# Tuning a minibinder against a Chryseobacterium DUF3887 protein

The target was a DUF3887 domain-containing protein from Chryseobacterium. Its site spanned strands rich in aromatic residues, a neighbouring helical surface lined with lysines and glutamates, and the surrounding loops.

Target sequence: MKKLLLISCISLSVFGFGQKKYTKIDDSKINQARLEVGKSFIDEYIKKCRNKDYSEFKGFLIDKRIEAELYKKLPKTCEENGKMELLDFNSAYEYDNLKYDDPVDVYIYDFKLENLPELKYASVWVYEDKNVIGSIYFSKDKPIYKKKRKK

Starting 66-residue minibinder: EKFPSWQRDFIDDALERGFTVRVEDKTEVDGGTAYSVRIISPDSSSSSSSSNEFFFYSGDEELEEQ

In silico complex, binder last:
């Protein structure tokens, strides 16, 4: 008869307990088709502003819940931003709270705005299902959750 | 109901960083209200110094303004 004694060690894991709402997507794991949809939307946004063309974003699906408001604000946003320049891709994140939301990724680009030089990023949310545009945002800081720094 | 978590997290992050969230416009849509908001830096009264408009959706009329 035999008894195999399994030596079981409880490993002490050293983890920093930070609350993250987003998980960075490794560059090698980024969905290239979805990334391209997001980038193409920013490119079309820039083109529309440059040409003062406030017609539909042909070839894109936009979240129906915010689409009307996005179009309503497009002329004013174009005027406020001035000339825009898309720079390099910065990073991609997936949103971690899938219990309550459709899966969504955010793609973040370095960005330059003539009239708002303090803004450094353009971010686009793209839902995983059908690559629907969820929102677009131009900002000084990346729009991902972080713990507030102590002074 | 309450608005989607990823949109709420965006708003909450701005508030945690000390920004003011101003409702710039709203539009009634099927099943709720669409909003555009401006995120205003505590260092300036000008929202253009900090961010442009963020678009989000609420399926319920009760929205906590901050």
């Amino acid at each position: 008869m035999k008894k195999l004694l399994l030596i079981s060690c409880i490993s002490l894991s050293v983890f920093g307990f930070g609350q993250k709402k987003y998980t960075k997507i490794d560059d090698s794991k980024i969905n290239q088709a979805r990334l391209e949809v997001g980038k193409s939307f920013i490119d079309e946004y820039i083109k529309k502003c440059r040409n003062k063309d406030y017609s539909e974003f042909k070839g894109f699906l936009i979240d129906k819940r915010i689409e009307a408001e996005l179009y309503k604000k497009l002329p004013k946003t174009c005027e406020e931003n001035g000339k825009m320049e898309l720079l390099d891709f910065n990073s991609a994140y997936e949103y971690d709270n899938l219990k309550y939301d459709d899966p969504v990724d955010v793609y973040i680009y370095d960005f330059k705005l003539e009239n708002l030089p303090e803004l450094k990023y353009a971010s686009v949310w793209v839902y995983e299902d059908k690559n629907v545009i969820g929102s677009i945002y131009f900002s000084k800081d990346k729009p991902i959750y972080k713990k507030k720094r102590k002074k | 109901e309450k608005f989607p978590s990823w949109q709420r997290d965006f708003i909450d992050d701005a508030l945690e960083r000390g920004f003011t969230v101003r409702v710039e416009d709203k539009t009634e849509v099927d099943g709720g209200t669409a909003y555009s908001v401006r995120i205003i830096s505590p260092d300036s009264s000008s929202s253009s110094s900090s961010s442009n408009e963020f678009f989000f959706y609420s399926g319920d009329e009760e929205l906590e303004e901050q």

Each mutant was built on the incumbent, the best design so far, and compared with it. All structures and outcomes here were computed, not measured.

## N52W

Binder loop residue N52 hydrogen-bonded to target N81 and paired its backbone with F138. With tryptophan there, the design ranked worse. The pose shifted and W52 lay against target Y137 without either bond, suggesting that the large ring did not fit the original arrangement.

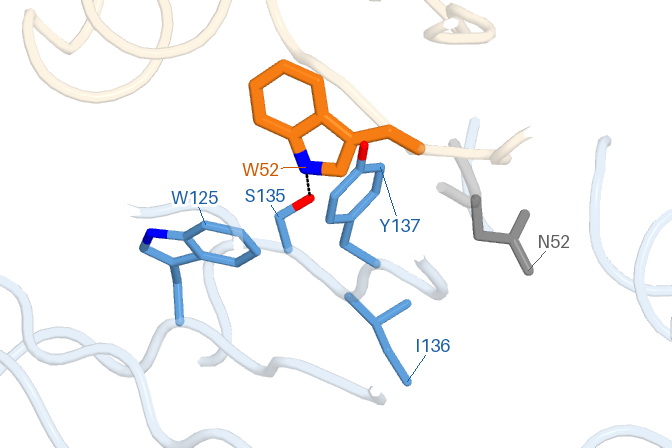
N52W near target W125 and Y137, with the old binder overlaid on the new pose (old side chain gray, new orange, target residues blue). Each close-up shows one of several predicted models, with close polar atoms joined by dashes; the discussion ignores those that don't recur across predictions.

## E53D and F56D

In the binder's third strand, E53 formed a salt bridge with target K73, while F56 grazed I66. Changing both to aspartate caused a large predicted loss, and the binder could not be placed reliably. Aspartate is a poor strand former, so the pair may have destabilized this strand.

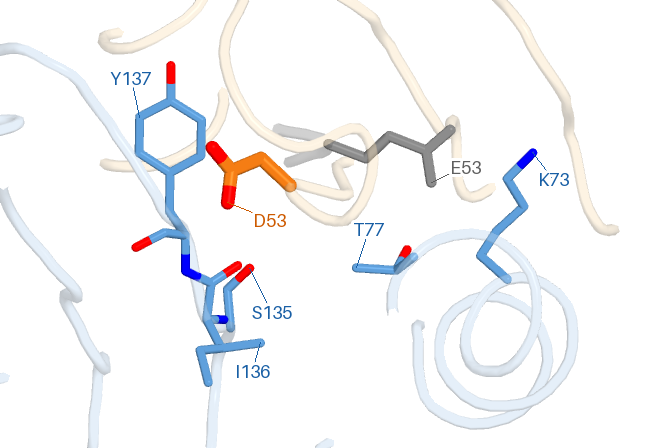
E53D overlaid on the earlier pose, near target K73 and Y137.

## R17N and F19Y

Binder helix residue R17 formed a salt bridge with target D141, and loop residue F19 had no steady partner. With asparagine and tyrosine in their places, predicted binding improved, making this the incumbent.

Both new residues rested against target Y145, as did binder A14, and Y19 hydrogen-bonded to D141. Tyrosine's hydroxyl may have replaced the lost polar link while its ring added packing, though neither substitution was tested alone.

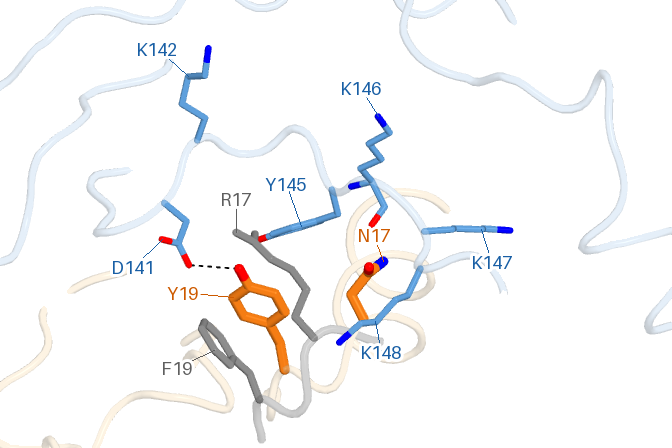
R17N and F19Y beside target D141 and Y145.

## F56E

In the new incumbent, binder F56 nestled among target I66, E69, L70, K73 and I136, with a backbone hydrogen bond to S135. Glutamate there weakened the modelled interaction. Only the I66 contact survived, probably because a carboxylate is costly to bury among hydrophobic side chains.

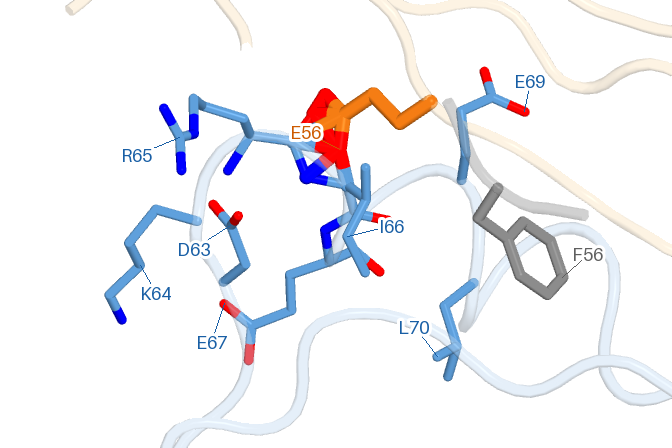
F56E near target I66, E69 and L70.

## D25Y and N52W

Binder D25, in the first strand, sat near target E69 and formed a salt bridge with K72; N52 touched E80 and L116 and hydrogen-bonded to N81. Substituting tyrosine and tryptophan sharply reduced predicted binding. No dependable pose emerged, leaving the cause unclear, although N52W had already fared poorly alone.

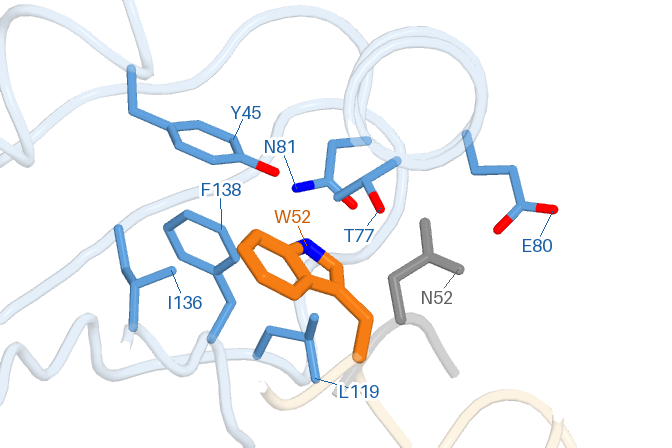
N52W overlaid on the earlier pose, near target E80, N81 and F138.

## D25R and R38V

Binder strand residues D25 and R38 formed salt bridges with target K72 and E80, respectively. Predicted affinity fell when they became arginine and valine. R25 paired with target E69 but sat beside positive K72, V38 had no steady partner, and binder S36 lost hold of E69. Reversing the charge apparently traded one repulsion for another.

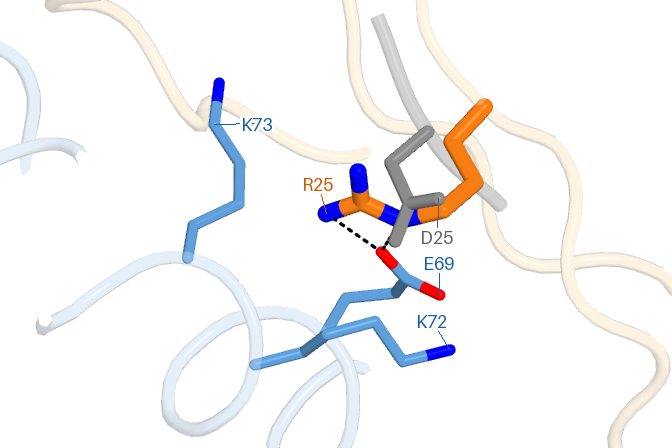
D25R beside target E69, K72 and K73.

## F10L and E53V

Binder helix residue F10 touched target W125, Y137, P143 and Y145. E53 now lay against L119, Y137 and S139, hydrogen-bonding to Y137 and the K140 backbone. The mutant with leucine and valine ranked better and became the incumbent.

In a shifted pose, L10 kept all its partners except Y137, while V53 met target W125 and Y137. Valine favors strands and plausibly suited this aromatic surface, but the two substitutions' contributions could not be separated.

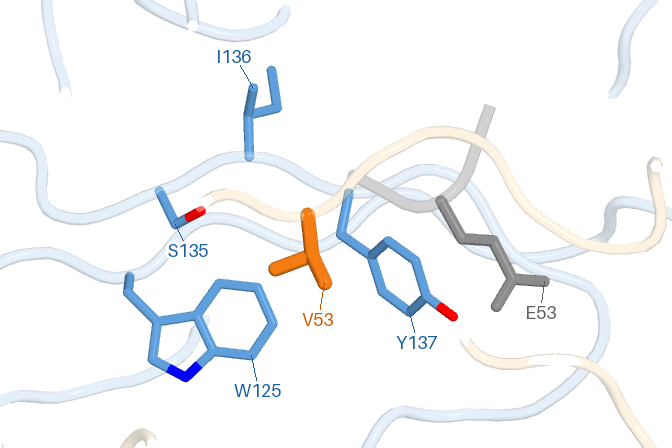
E53V near target W125 and Y137, with the old binder overlaid on the new pose.

## I39R and S50F

In the binder's second strand, I39 touched target Y145 and made a backbone hydrogen bond to Y137; loop residue S50 met Y137 and S139. Arginine and phenylalanine at these positions ranked far worse. The pose was too uncertain to read, though added charge and bulk may have crowded the area around Y137.

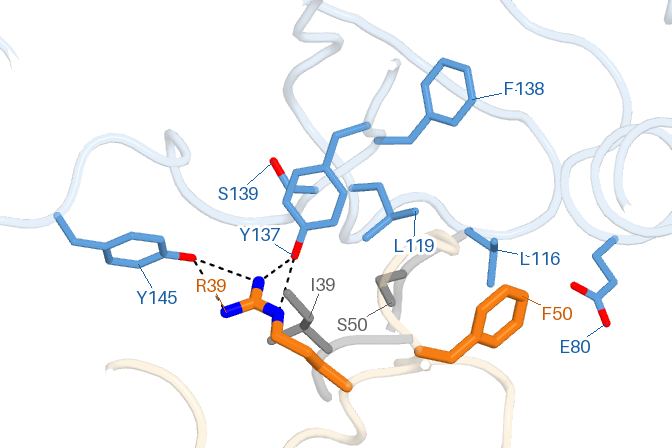
I39R and S50F with target Y137, S139 and Y145.

## T20L

Binder T20, in the first strand, had no consistent target contact. Leucine there reduced predicted binding. L20 found no partner either, while hydrogen bonds from binder S44 to target E118 and from S49 to K140 disappeared, suggesting an indirect effect.

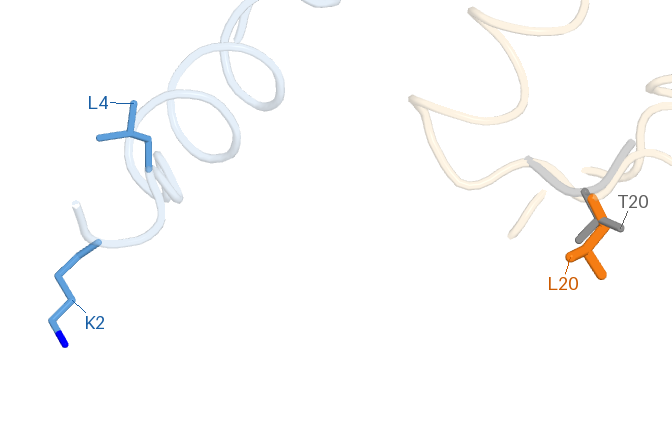
T20L with target K2 and L4.

## V29A

Binder loop residue V29 brushed target R65 and A68. Trimming it to alanine brought a predicted loss. A29 grazed only R65, and binder D25 lost a salt bridge to target K73, perhaps through a small adjustment of the adjoining strand.

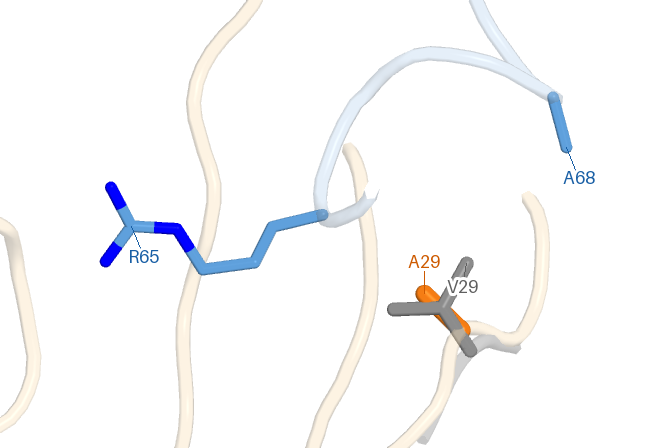
V29A near target R65 and A68.

## D43Y and V53M

Binder loop residue D43 made a backbone hydrogen bond to target K140, and V53 lay against W125 and Y137. With tyrosine and methionine, the modelled interaction got weaker. M53 kept both partners, but Y43 had none, and binder L10 lost target P143. Either substitution could have been responsible.

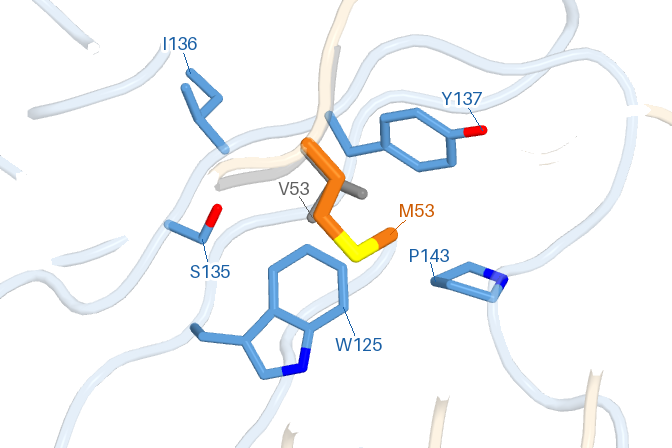
V53M near target W125, Y137 and P143.

## D43L and S49P

Binder loop residues D43 and S49 both hydrogen-bonded to target K140 through their backbones. Leucine and proline left predicted binding essentially unchanged. L43 kept its bond, whereas P49, lacking an amide hydrogen, only skimmed target L116 and L119. A new contact between binder F54 and target I136 may have offset losses here and at target Y95. The incumbent stayed.

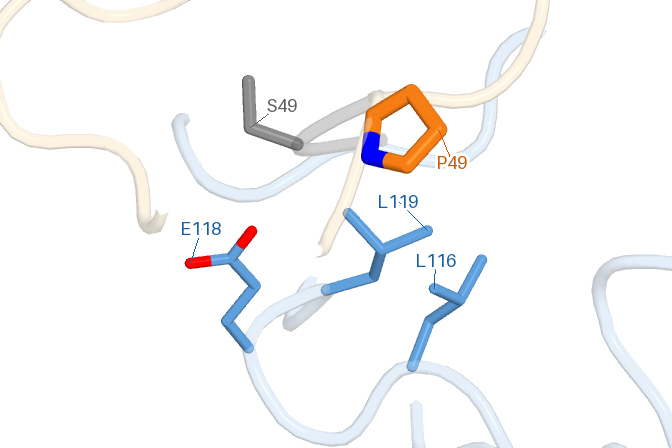
S49P near target L116, E118 and L119.

## E1Q

The binder's first residue, E1, had no stable contact with the target. Glutamine produced a predicted gain and was carried forward. Q1 made no steady contact either, although binder F54 gained target I136 and L63 gained L5. Removing a charge may have acted indirectly; the contacts did not show how.

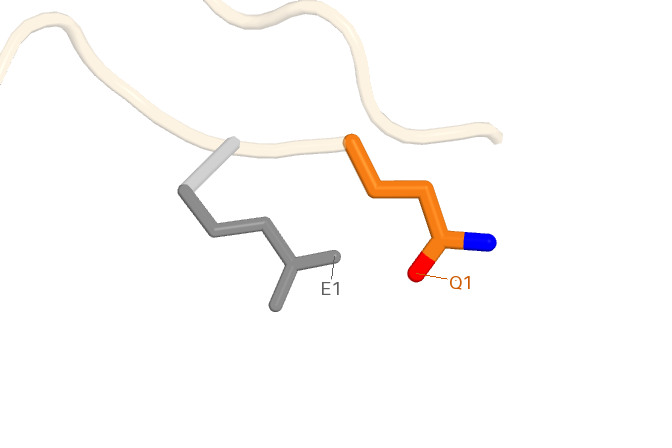
E1Q with the old binder overlaid on the new pose and no target residue close enough to draw.

## F3E

Binder loop residue F3 also lacked a steady target partner. Predicted affinity fell when it became glutamate. E3 grazed target D101, while binder N17 lost its packing against Y145 and L63 lost L5. No single contact clearly explained the result.

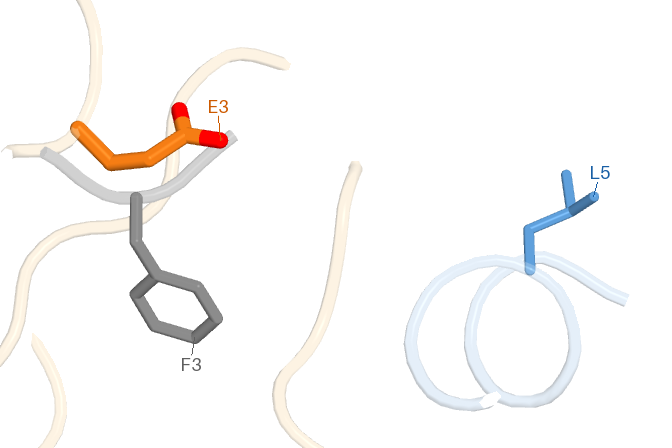
F3E with target L5.

## W6F and F54I

Binder helix residue W6 sat among target Y95, V104, W125, Y127 and G134, hydrogen-bonding to Y127. Strand residue F54 now occupied the patch around target I66, L70 and I136. Shrinking them to phenylalanine and isoleucine made the modelled interaction much weaker.

The pose shifted. F6 kept its neighbours but, without the indole nitrogen, lost the hydrogen bond, and I54 left the patch for target Y137. Two likely anchors had been disturbed at once.

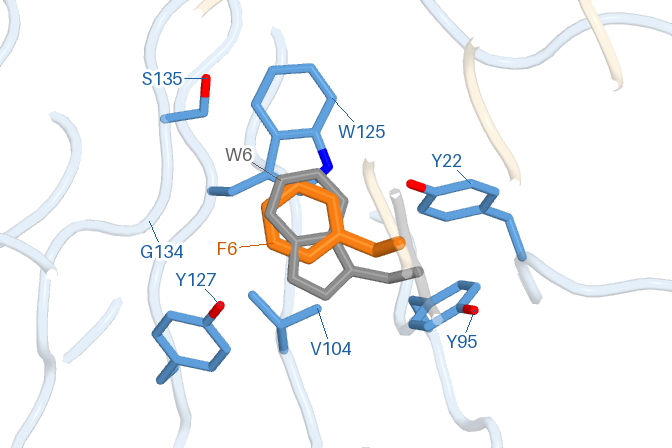
W6F among target Y95, V104, W125 and Y127.

## F3E and L63I

Binder F3 had no regular partner, while L63, in the tail, touched target L5. Combining glutamate and isoleucine at these positions reduced predicted binding. Neither new residue held a target contact. Since F3E alone had also cost the L5 contact, the role of L63I remained uncertain.

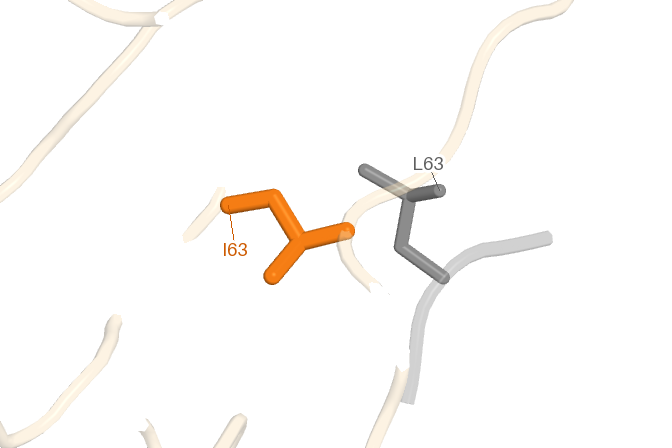
L63I with the old binder overlaid on the new pose and no target residue within drawing range.

## D43E

By now, binder D43 made only glancing contact with target K140. Lengthening it to glutamate ranked worse. E43 touched K140 just as lightly, so the contacts offered no explanation.

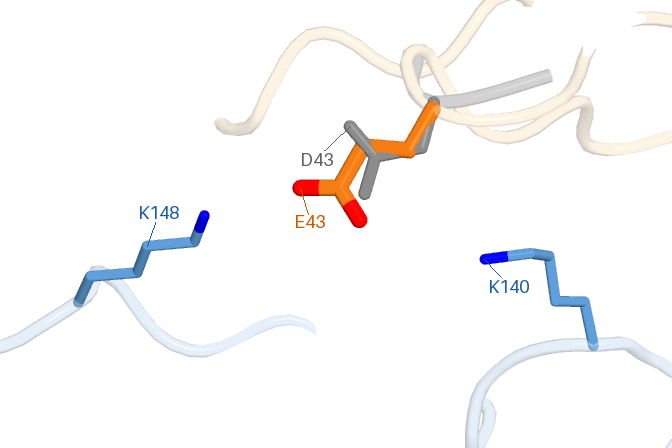
D43E near target K140 and K148.

## N52R and G59L

Binder N52 lightly touched target K73, I136 and Y137, and loop residue G59 had no steady contact. Arginine and leucine brought a large predicted loss. In a shifted pose, R52 formed a salt bridge with target E80 but approached positive K73, and L59 found no partner. Binder contacts with target K140, P143 and Y145 were lost, probably outweighing the gains.

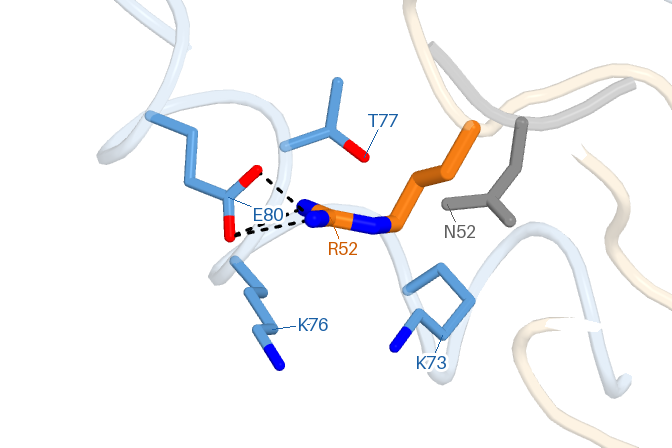
N52R near target K73, K76 and E80.

## N52R and F56V

Here the same substitution at loosely engaged N52 was paired with valine at binder F56, which had rested against target R65. Predicted affinity fell. The pose shifted, with R52 engaging target E80, N81, L119 and F138 and V56 just brushing I66. Binder L10, N17 and Y19 lost packing against target P143, Y145 and D141, respectively, a cost the arginine apparently could not repay.

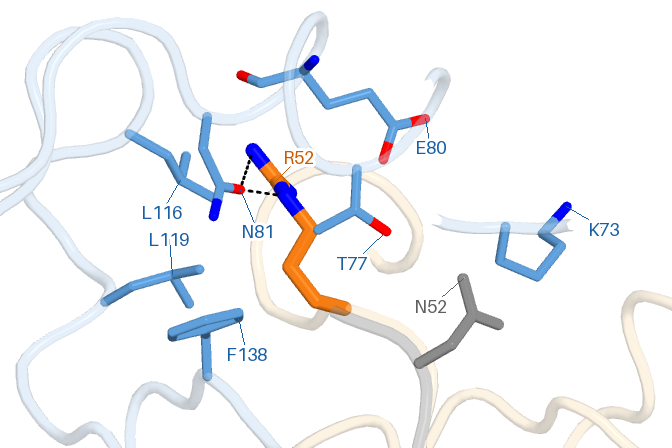
N52R among target E80, N81, L119 and F138.

## The resulting design

The best design was the incumbent established by E1Q, which also carried F10L, R17N, F19Y and E53V. It ranked far better than the start, with a confidently predicted interface.

Final sequence: QKFPSWQRDLIDDALENGYTVRVEDKTEVDGGTAYSVRIISPDSSSSSSSSNVFFFYSGDEELEEQ

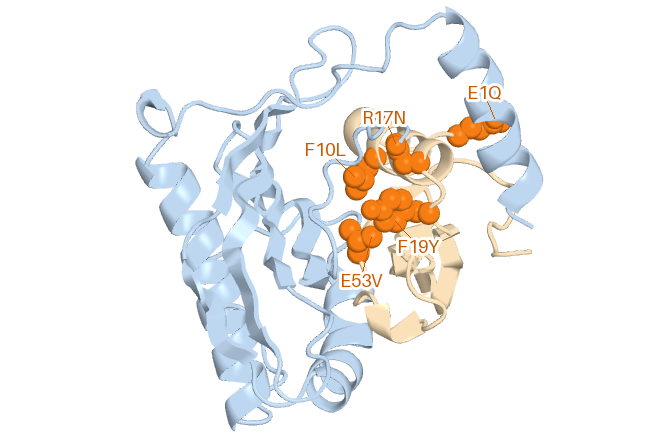
The final complex, with the target pale blue, the binder pale orange and side chains changed from the start as orange spheres.

## What this target wants from a binder

The predictions favored hydrophobic cover for the target's aromatic strands: binder W6 among Y95, W125 and Y127, where it could also hydrogen-bond, and compact L10 and V53 around W125. At the target's D141 and Y145 loop, they favored neutral residues that both pack and hydrogen-bond, N17 and Y19. Evidence for all these positions came from paired substitutions.

The target patch around I66 and L70 appeared to prefer an aromatic ring. As the pose changed, binder F55, then F56, then F54 occupied it, and both mutants that replaced the current occupant ranked worse. Around this core, the model kept binder D25 paired with target K72, R38 with E80, and the hydroxyls of T27 and S36 with E69. Binder S49 and S51 made backbone bonds to target K140 and F138.

The predictions argued against putting acids in place of the third strand's phenylalanines, and against bulky residues at binder position 52, where every mutant with tryptophan or arginine lost ground. A new salt bridge was no guarantee of a predicted gain when contacts elsewhere gave way, and even positions with no steady target contact could change the ranking.